# Mutations of a minibinder against an AraC family regulator

The target was an AraC family transcriptional regulator from a Betaproteobacteria bacterium, possibly a single domain of it. The site comprised helical residues such as Phe32, Glu36 and His107, strand residues such as Met49 and Tyr53, and loops around Gln26 and Pro136.

Target sequence: MSAITIETVHVKERPILCIRHIGPYQGIGLAFTALEDELAQLGIKAEAMLALYHDNPAVTPQASLRSDAAAQVCENHHIATQRLTADRIAAGRFARWIHKGPYSGLHTTWQAGYQAMHQLGLQSKGICYEEYLNDPCHTAPEDLMTAIYQQIE

Starting 68-residue minibinder: SRRLSLLKLTRGGAMPIGFSPEDRKIFAEFFRVLAEEEDLERAEALMRRIRSERLREHAESFLELASQ

Predicted starting complex, target first:
Amino acid sequence: MSAITIETVHVKERPILCIRHIGPYQGIGLAFTALEDELAQLGIKAEAMLALYHDNPAVTPQASLRSDAAAQVCENHHIATQRLTADRIAAGRFARWIHKGPYSGLHTTWQAGYQAMHQLGLQSKGICYEEYLNDPCHTAPEDLMTAIYQQIE
Amino acid sequence: SRRLSLLKLTRGGAMPIGFSPEDRKIFAEFFRVLAEEEDLERAEALMRRIRSERLREHAESFLELASQ
């Protein structure tokens, strides 16, 4: 419904600490809760909070979907915990667009973005993820801002 | 229903960062009940137990989606 503006951006490598979520993507909040607790315990500051999505829900069973709750960090860490993994989002070119509003509306904005990418002749490759631009603890649902990234070829 | 199917397809589930541990537990159960059990009445009851007004507002947006 809403017009989607696709911005093509070069994104530098993003070092992350992440916790894997297996199951319906809507359940990723439990992984974010665990991530927040682990970072606080370790005294590690997140520069950004991200969700990485590794499987297509149209072709992968809900119980098997893989996603990561992730925190971008400013330095590499050798983390030996049961839950935290140190990883990185490789530098690359991404289509980027913005969702304004409740997280419950994200699916619609993802679909609108892929339609806009198709109209622009941009092809998806590699990874996709969300970046939460403001804090849900201090932001009303209608004022939430989420950036959506899809790696392109 | 179509609305409940859309809820299951929604990416980027709620991120409960910064809320109390107690509220985060209630919210996690709210989302499970709403998305997996599709029990709107019980989900609404859980939402009313959340102490943070802000988190209740976020929860309400999901409940409204599932109810339409």
């Amino acid at each position: 419904m809403s017009a989607i503006t696709i911005e093509t951006v070069h994104v530098k490598e993003r070092p992350i600490l992440c916790i894997r979520h297996i199951g319906p993507y809507q359940g990723i909040g439990l992984a974010f809760t665990a991530l927040e607790d682990e970072l606080a315990q370790l005294g590690i500051k997140a520069e950004a909070m991200l969700a990485l999505y590794h499987d297509n829900p149209a072709v992968t069973p809900q119980a098997s979907l893989r996603s990561d709750a992730a925190a971008q960090v400013c330095e590499n860490h050798h983390i030996a915990t049961q839950r935290l993994t140190a990883d990185r989002i490789a530098a690359g070119r991404f289509a980027r667009w913005i969702h304004k509003g409740p997280y419950s509306g994200l699916h619609t904005t993802w679909q609108a973005g892929y339609q806009a990418m198709h109209q622009l002749g941009l092809q998806s490759k590699g990874i996709c993820y969300e970046e939460y631009l403001n804090d849900p603890c201090h932001t009303a649902p209608e004022d939430l801002m989420t950036a959506i990234y899809q790696q392109i070829e | 229903s179509r609305r409940l199917s859309l809820l299951k397809l929604t990416r980027g589930g709620a991120m409960p960062i910064g809320f109390s541990p107690e509220d985060r537990k209630i919210f996690a159960e709210f989302f499970r009940v709403l998305a997996e059990e599709e029990d709107l009445e019980r989900a609404e009851a859980l939402m009313r137990r959340i102490r943070s007004e802000r988190l209740r507002e976020h929860a309400e947006s999901f409940l409204e989606l599932a109810s339409q």

All structures and effects were computed from predicted complexes, and none was measured. Each round mutated the best design so far, called the parent.

## Round 1: K8M/A28Q

Under K8M/A28Q, predicted affinity stayed about level, and the parent was retained. In the binder's loop, Lys8 had made a backbone hydrogen bond to target Gln26, whereas Met8 bonded to and lay against His107. Binder Leu7 also lost its Gln26 bond. In helix 1, Gln28 met target Leu30 as alanine had.

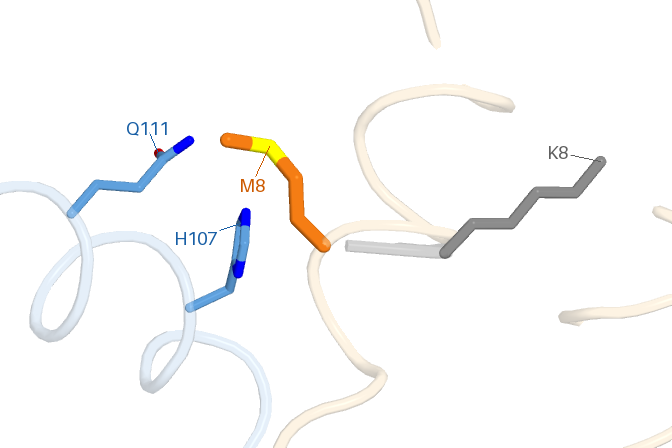
K8M near target His107 and Gln111, with the old binder overlaid on the new pose (old side chain gray, new orange, target residues blue). Throughout, dashed lines are the polar contacts of just the one model drawn; only those that persist from model to model count as bonds in the text.

## Round 2: I17M/F62W

Variant I17M/F62W showed a predicted gain in affinity and became the parent. Loop residue 17 still contacted target Phe32, Glu36 and Met49, and residue 62 in helix 3 still contacted Tyr103 and Ser104. Flexible methionine or the larger indole may have fitted these surfaces more closely, but their contributions were not separated.

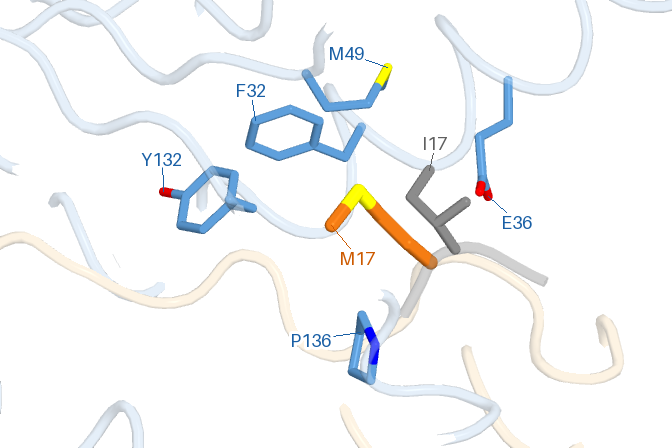
I17M with target Phe32, Glu36 and Met49.

## Round 3: L9K

Carrying L9K, the binder was predicted to bind like the parent, which was kept. Leucine at this loop position had only grazed target Gln26, and lysine grazed Gln26 and His107. Binder Gly12 gained a backbone hydrogen bond to target Tyr53 without evident benefit.

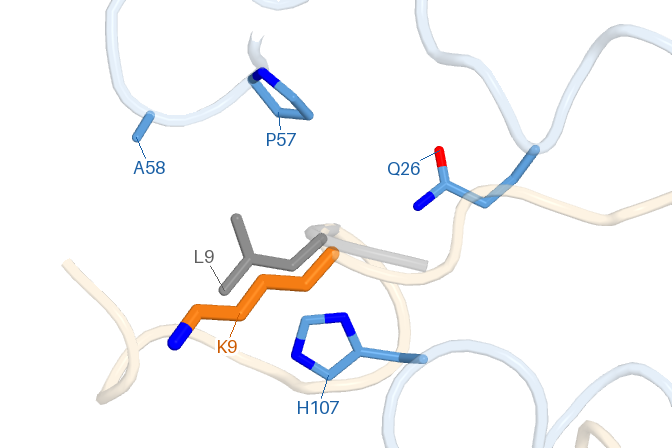
L9K with target Gln26 and His107.

## Round 4: R11E

Under R11E, predicted affinity fell, and the mutation was dropped. Arg11 in the loop had rested against target Tyr53 and Trp110, while glutamate found no stable contact. Arginine's long, cationic side chain probably suited these aromatic rings better than a shorter anion did.

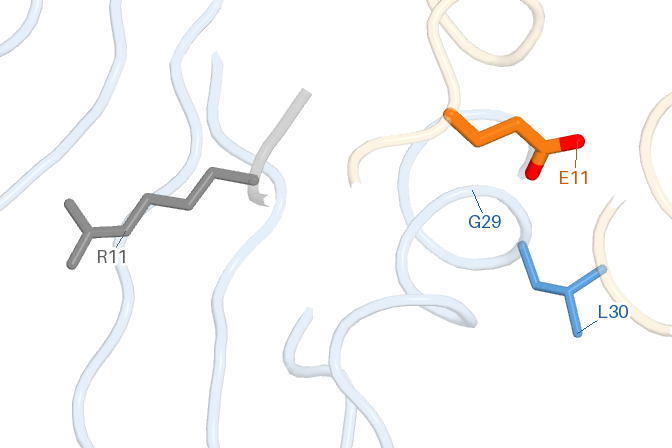
R11E with target Gly29 and Leu30, the old binder overlaid on the new pose.

## Round 5: R54K

Variant R54K lost predicted affinity and was set aside. Arg54 in helix 3 had lain along target Cys137, Thr139 and Ala140. Lysine no longer reached Ala140, although binder Lys8 picked up target Gln62. Since charge was conserved, side-chain shape was the likelier cause.

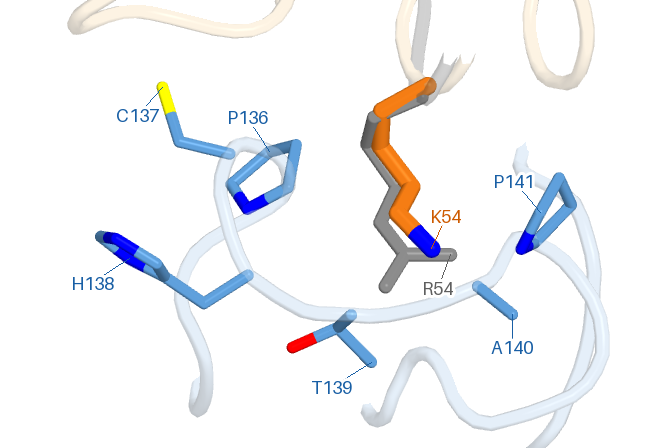
R54K beside target Cys137, Thr139 and Ala140.

## Round 6: M17P/S61H

With M17P/S61H, the binder was expected to bind more weakly than the parent, and neither mutation was kept. Pro17 lost methionine's contact with target Met49. In helix 3, His61 retained serine's contacts and added target Pro141 and a hydrogen bond to Glu142, but binder His58 lost its bond to the Thr139 backbone. Either proline's short, rigid ring or histidine's bulk could have been responsible.

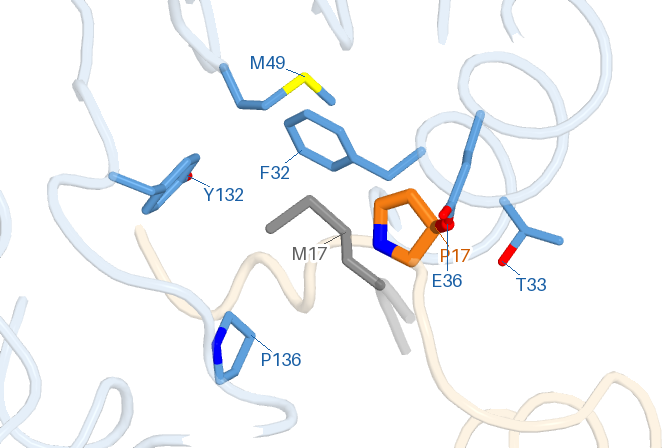
M17P with target Phe32, Glu36 and Met49.

## Round 7: T10G/M17Y

Under T10G/M17Y, predicted affinity rose, giving a new parent. Thr10 had only brushed the target, whereas Gly10 formed a backbone hydrogen bond to Gln26. Tyr17 kept target Glu36 and Met49 and exchanged Phe32 for Tyr132 and Pro136, good partners for an aromatic ring. Binder Arg11 also reached target Cys128, and Gly12 bonded to Tyr53. The loop may have seated more closely, though neither mutation could be credited alone.

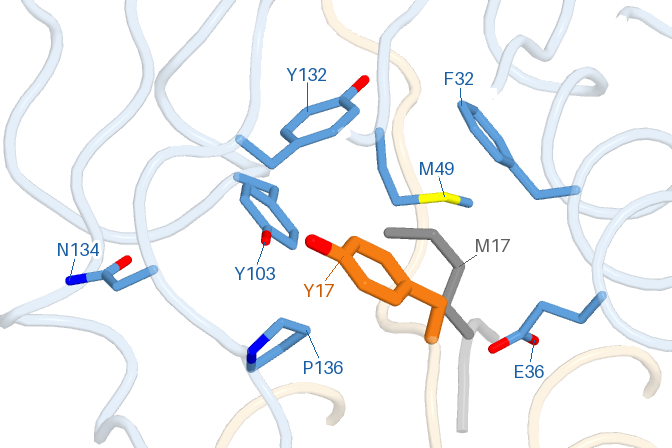
M17Y among target Glu36, Met49, Tyr132 and Pro136.

## Round 8: L9F/G12Q

Variant L9F/G12Q showed a large predicted loss in affinity and was discarded. Phe9 gave up leucine's contact with target His107. Gln12 lacked glycine's backbone hydrogen bond to Tyr53, and neighboring Arg11 lost target Tyr25 and Trp110. A side chain at position 12 may have displaced the loop, but Phe9 could also have contributed.

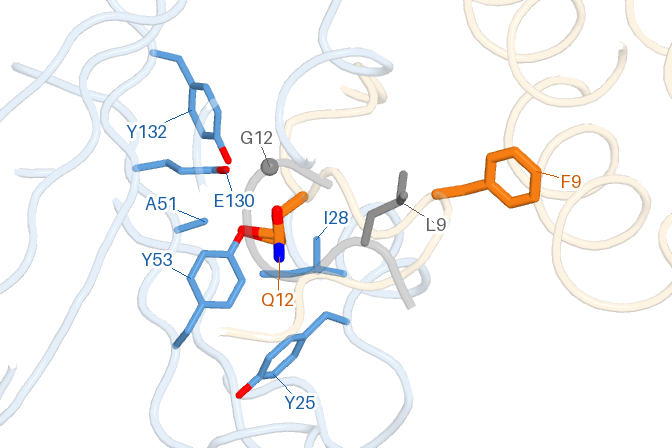
L9F/G12Q with target Tyr25, Tyr53 and Glu130, the old binder overlaid on the new pose.

## Round 9: M15S

Carrying M15S, the binder was predicted to bind less well, so the parent stood. Met15 in the loop had contacted target Gly29. Serine met Phe32 instead, and binder Gly12 lost its bond to target Tyr53. Methionine's bulk may have helped position the loop.

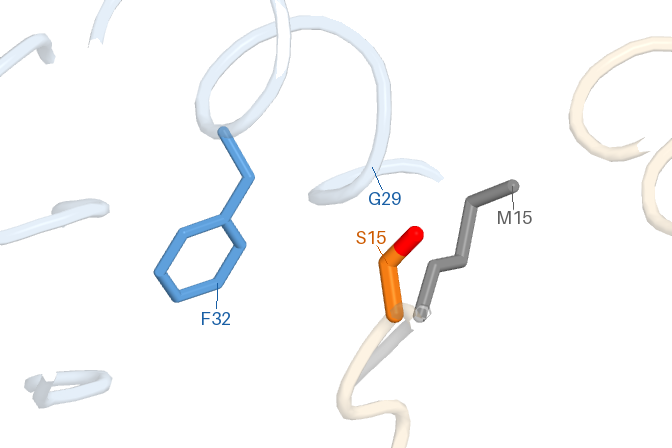
M15S with target Gly29 and Phe32.

## Round 10: A28M

Under A28M, computed affinity increased, and the variant became the parent. Ala28 in helix 1 had scarcely reached target Leu30, while methionine covered both Gly29 and Leu30. Binder Gly12 added a backbone hydrogen bond to target Gln26. A long nonpolar side chain plausibly suited this patch, where polar glutamine, paired with K8M, had brought no gain.

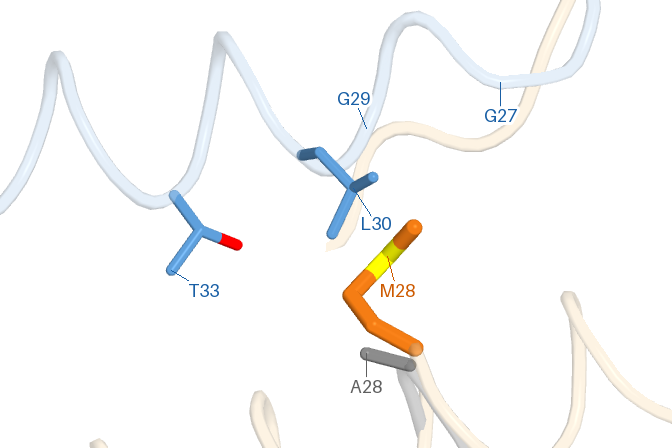
A28M with target Gly29 and Leu30.

## Round 11: F31Y

Variant F31Y gave a predicted loss in affinity and was dropped. Both rings lay against target Gln26 from helix 1, so the local contact did not explain the result. Elsewhere, binder Leu7 lost target Pro24, and Arg24 lost its Thr33 hydrogen bond and its packing against Glu36, suggesting a shifted pose.

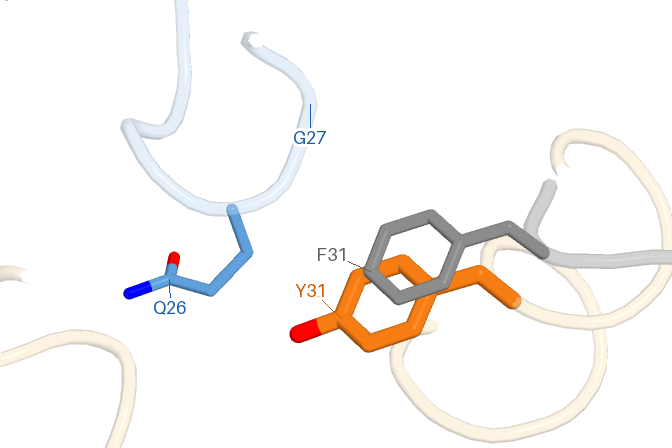
F31Y with target Gln26 and Gly27.

## Round 12: L7A/K8I

With L7A/K8I, modelled binding was weaker than the parent's, and both mutations were discarded. Ala7 lost leucine's contact with target Pro24, while Ile8 settled against Gln26. The loop appeared to rearrange, as binder Leu9 moved from target His107 to Gln62. In helix 3, Ser61 lost a hydrogen bond to target Ser104 and Leu65 lost His107.

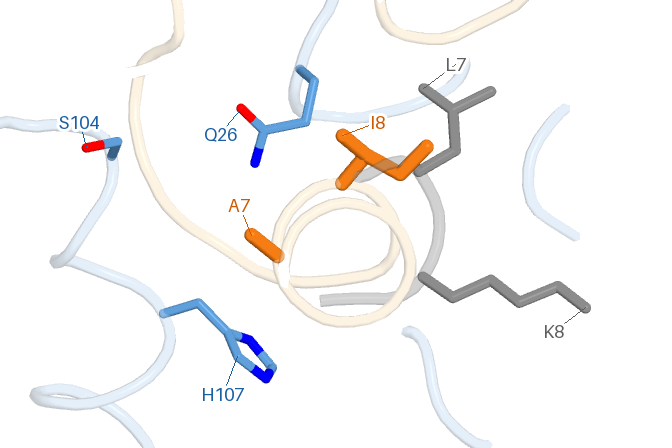
L7A/K8I with target Gln26, Ser104 and His107, the old binder overlaid on the new pose.

## Round 13: G18L

Under G18L, predicted affinity dropped sharply, and the parent remained. Gly18 in the loop had made a backbone hydrogen bond to target Glu36. Leucine instead pressed against Glu36, Asp135 and Cys137, while binder Tyr17 lost target Met49 and Arg24 lost its Thr33 bond. The close backbone approach probably left little room for a side chain.

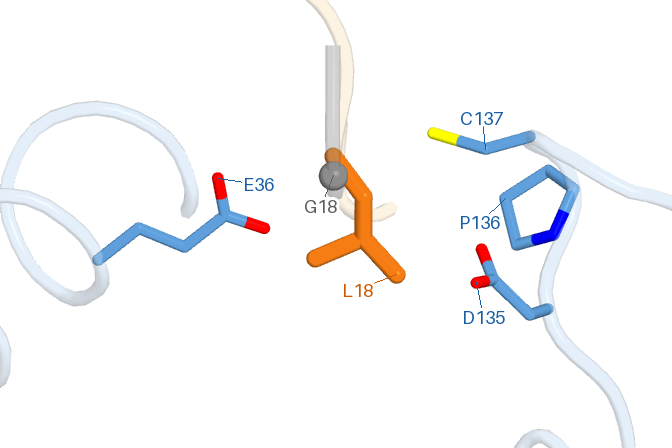
G18L with target Glu36, Asp135 and Cys137.

## Round 14: L7Q/R54M

Variant L7Q/R54M showed essentially no change in predicted affinity and was not adopted. Gln7 preserved the contact with target Pro24. Met54 kept Thr139 and Ala140 but not Cys137. Together with R54K, this hinted that reaching Ala140 mattered more than charge, although L7Q could have masked a cost.

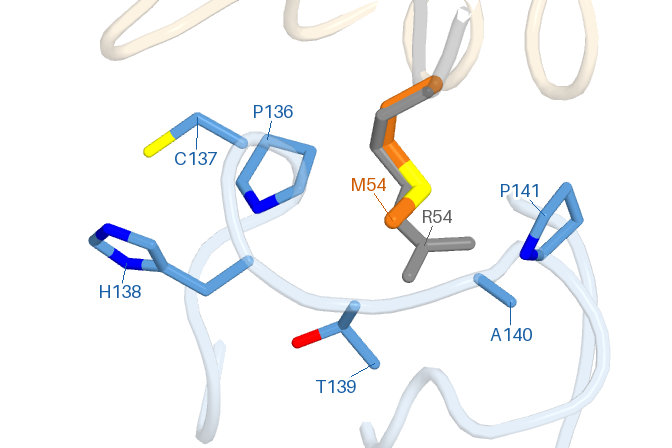
R54M beside target Cys137, Thr139 and Ala140.

## Round 15: G10K

Carrying G10K, the binder was predicted to bind worse than the parent, so glycine stayed. Lysine touched target Gln26 but lacked the backbone hydrogen bond to it. Binder Arg11 lost target Cys128, and Arg24 lost its Thr33 bond. As with threonine earlier, a side chain here may have hindered the loop's approach.

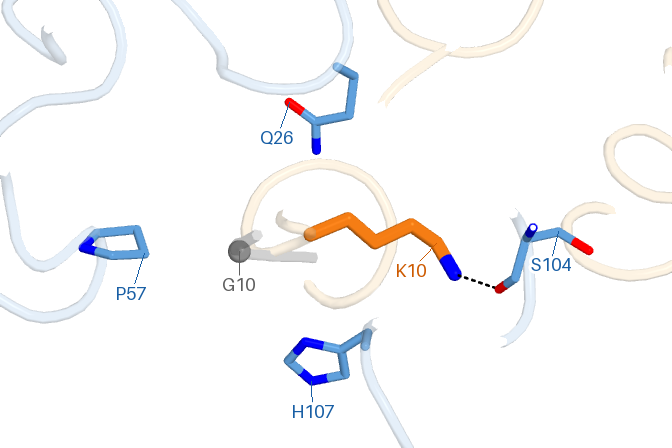
G10K with target Gln26 and His107.

## Round 16: Y17Q/G18L

Under Y17Q/G18L, predicted affinity fell steeply, and the variant was rejected. Tyr17 had contacted target Glu36, Met49 and Pro136, and Gly18 had bonded to Glu36. The variant could not be placed reliably, so its contacts were unknown. Because G18L alone had been very unfavorable, the effect of Y17Q remained unresolved.

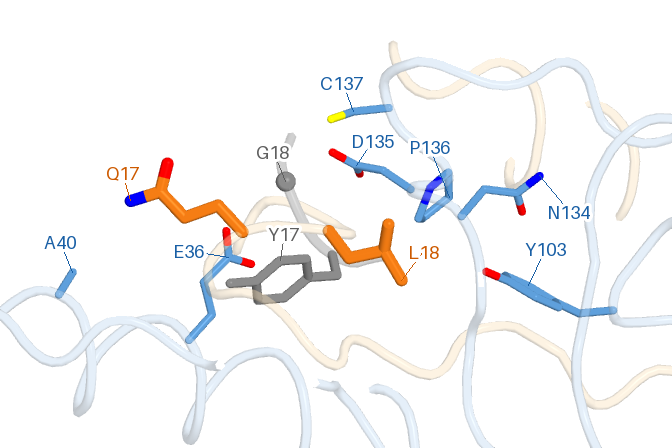
Y17Q/G18L with target Glu36 and Pro136, the variant overlaid on the earlier design's pose.

## Round 17: R24Q

Variant R24Q showed a large predicted loss in affinity and was not kept. Arg24 in helix 1 had formed salt bridges with target Glu36 and Asp37 and a hydrogen bond to the Thr33 backbone. Shorter, neutral glutamine only skimmed Thr33, suggesting that this acidic patch needed arginine's charge and reach.

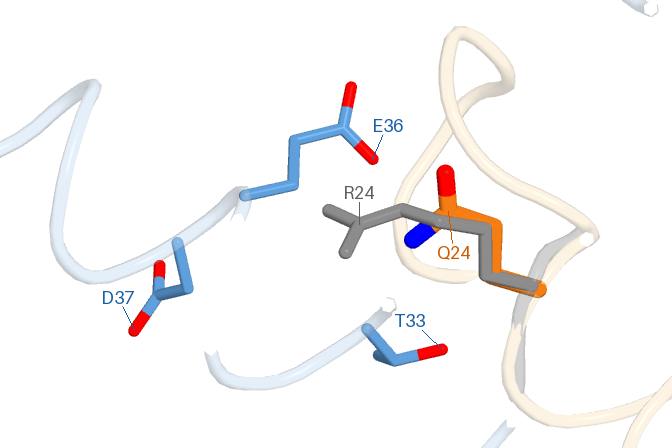
R24Q with target Thr33, Glu36 and Asp37.

## Final design and preferences of the target

The best design came from round 10 and carried T10G/I17Y/A28M/F62W. Its interface was modelled with confidence, and its predicted binding was far better than that of the starting design.

Final sequence: SRRLSLLKLGRGGAMPYGFSPEDRKIFMEFFRVLAEEEDLERAEALMRRIRSERLREHAESWLELASQ

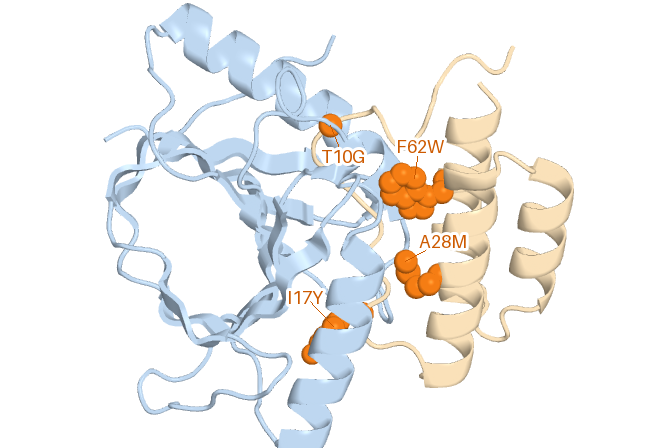
The final complex, with the target pale blue, the binder pale orange and side chains differing from the start as orange spheres.

The predictions favored a loop whose backbone lay close to the target, with binder Gly10, Gly12 and Gly18 hydrogen-bonding to target Gln26, Tyr53 and Glu36. They favored arginine at binder position 11 against target Tyr53 and Trp110, and at position 24 against Glu36 and Asp37. Methionine was preferred at binder positions 15 and 28, the latter covering target Gly29 and Leu30. Aromatic Tyr17 and Trp62 belonged to improved designs, but only alongside other mutations. Binder His58 and residue 54 held the target loop around Thr139, where arginine or possibly methionine at 54 served.

The predictions argued against replacing the three glycines, most clearly Gly18, and against removing the positive charge at 11 or 24. Even the conservative R54K and F31Y were unfavorable.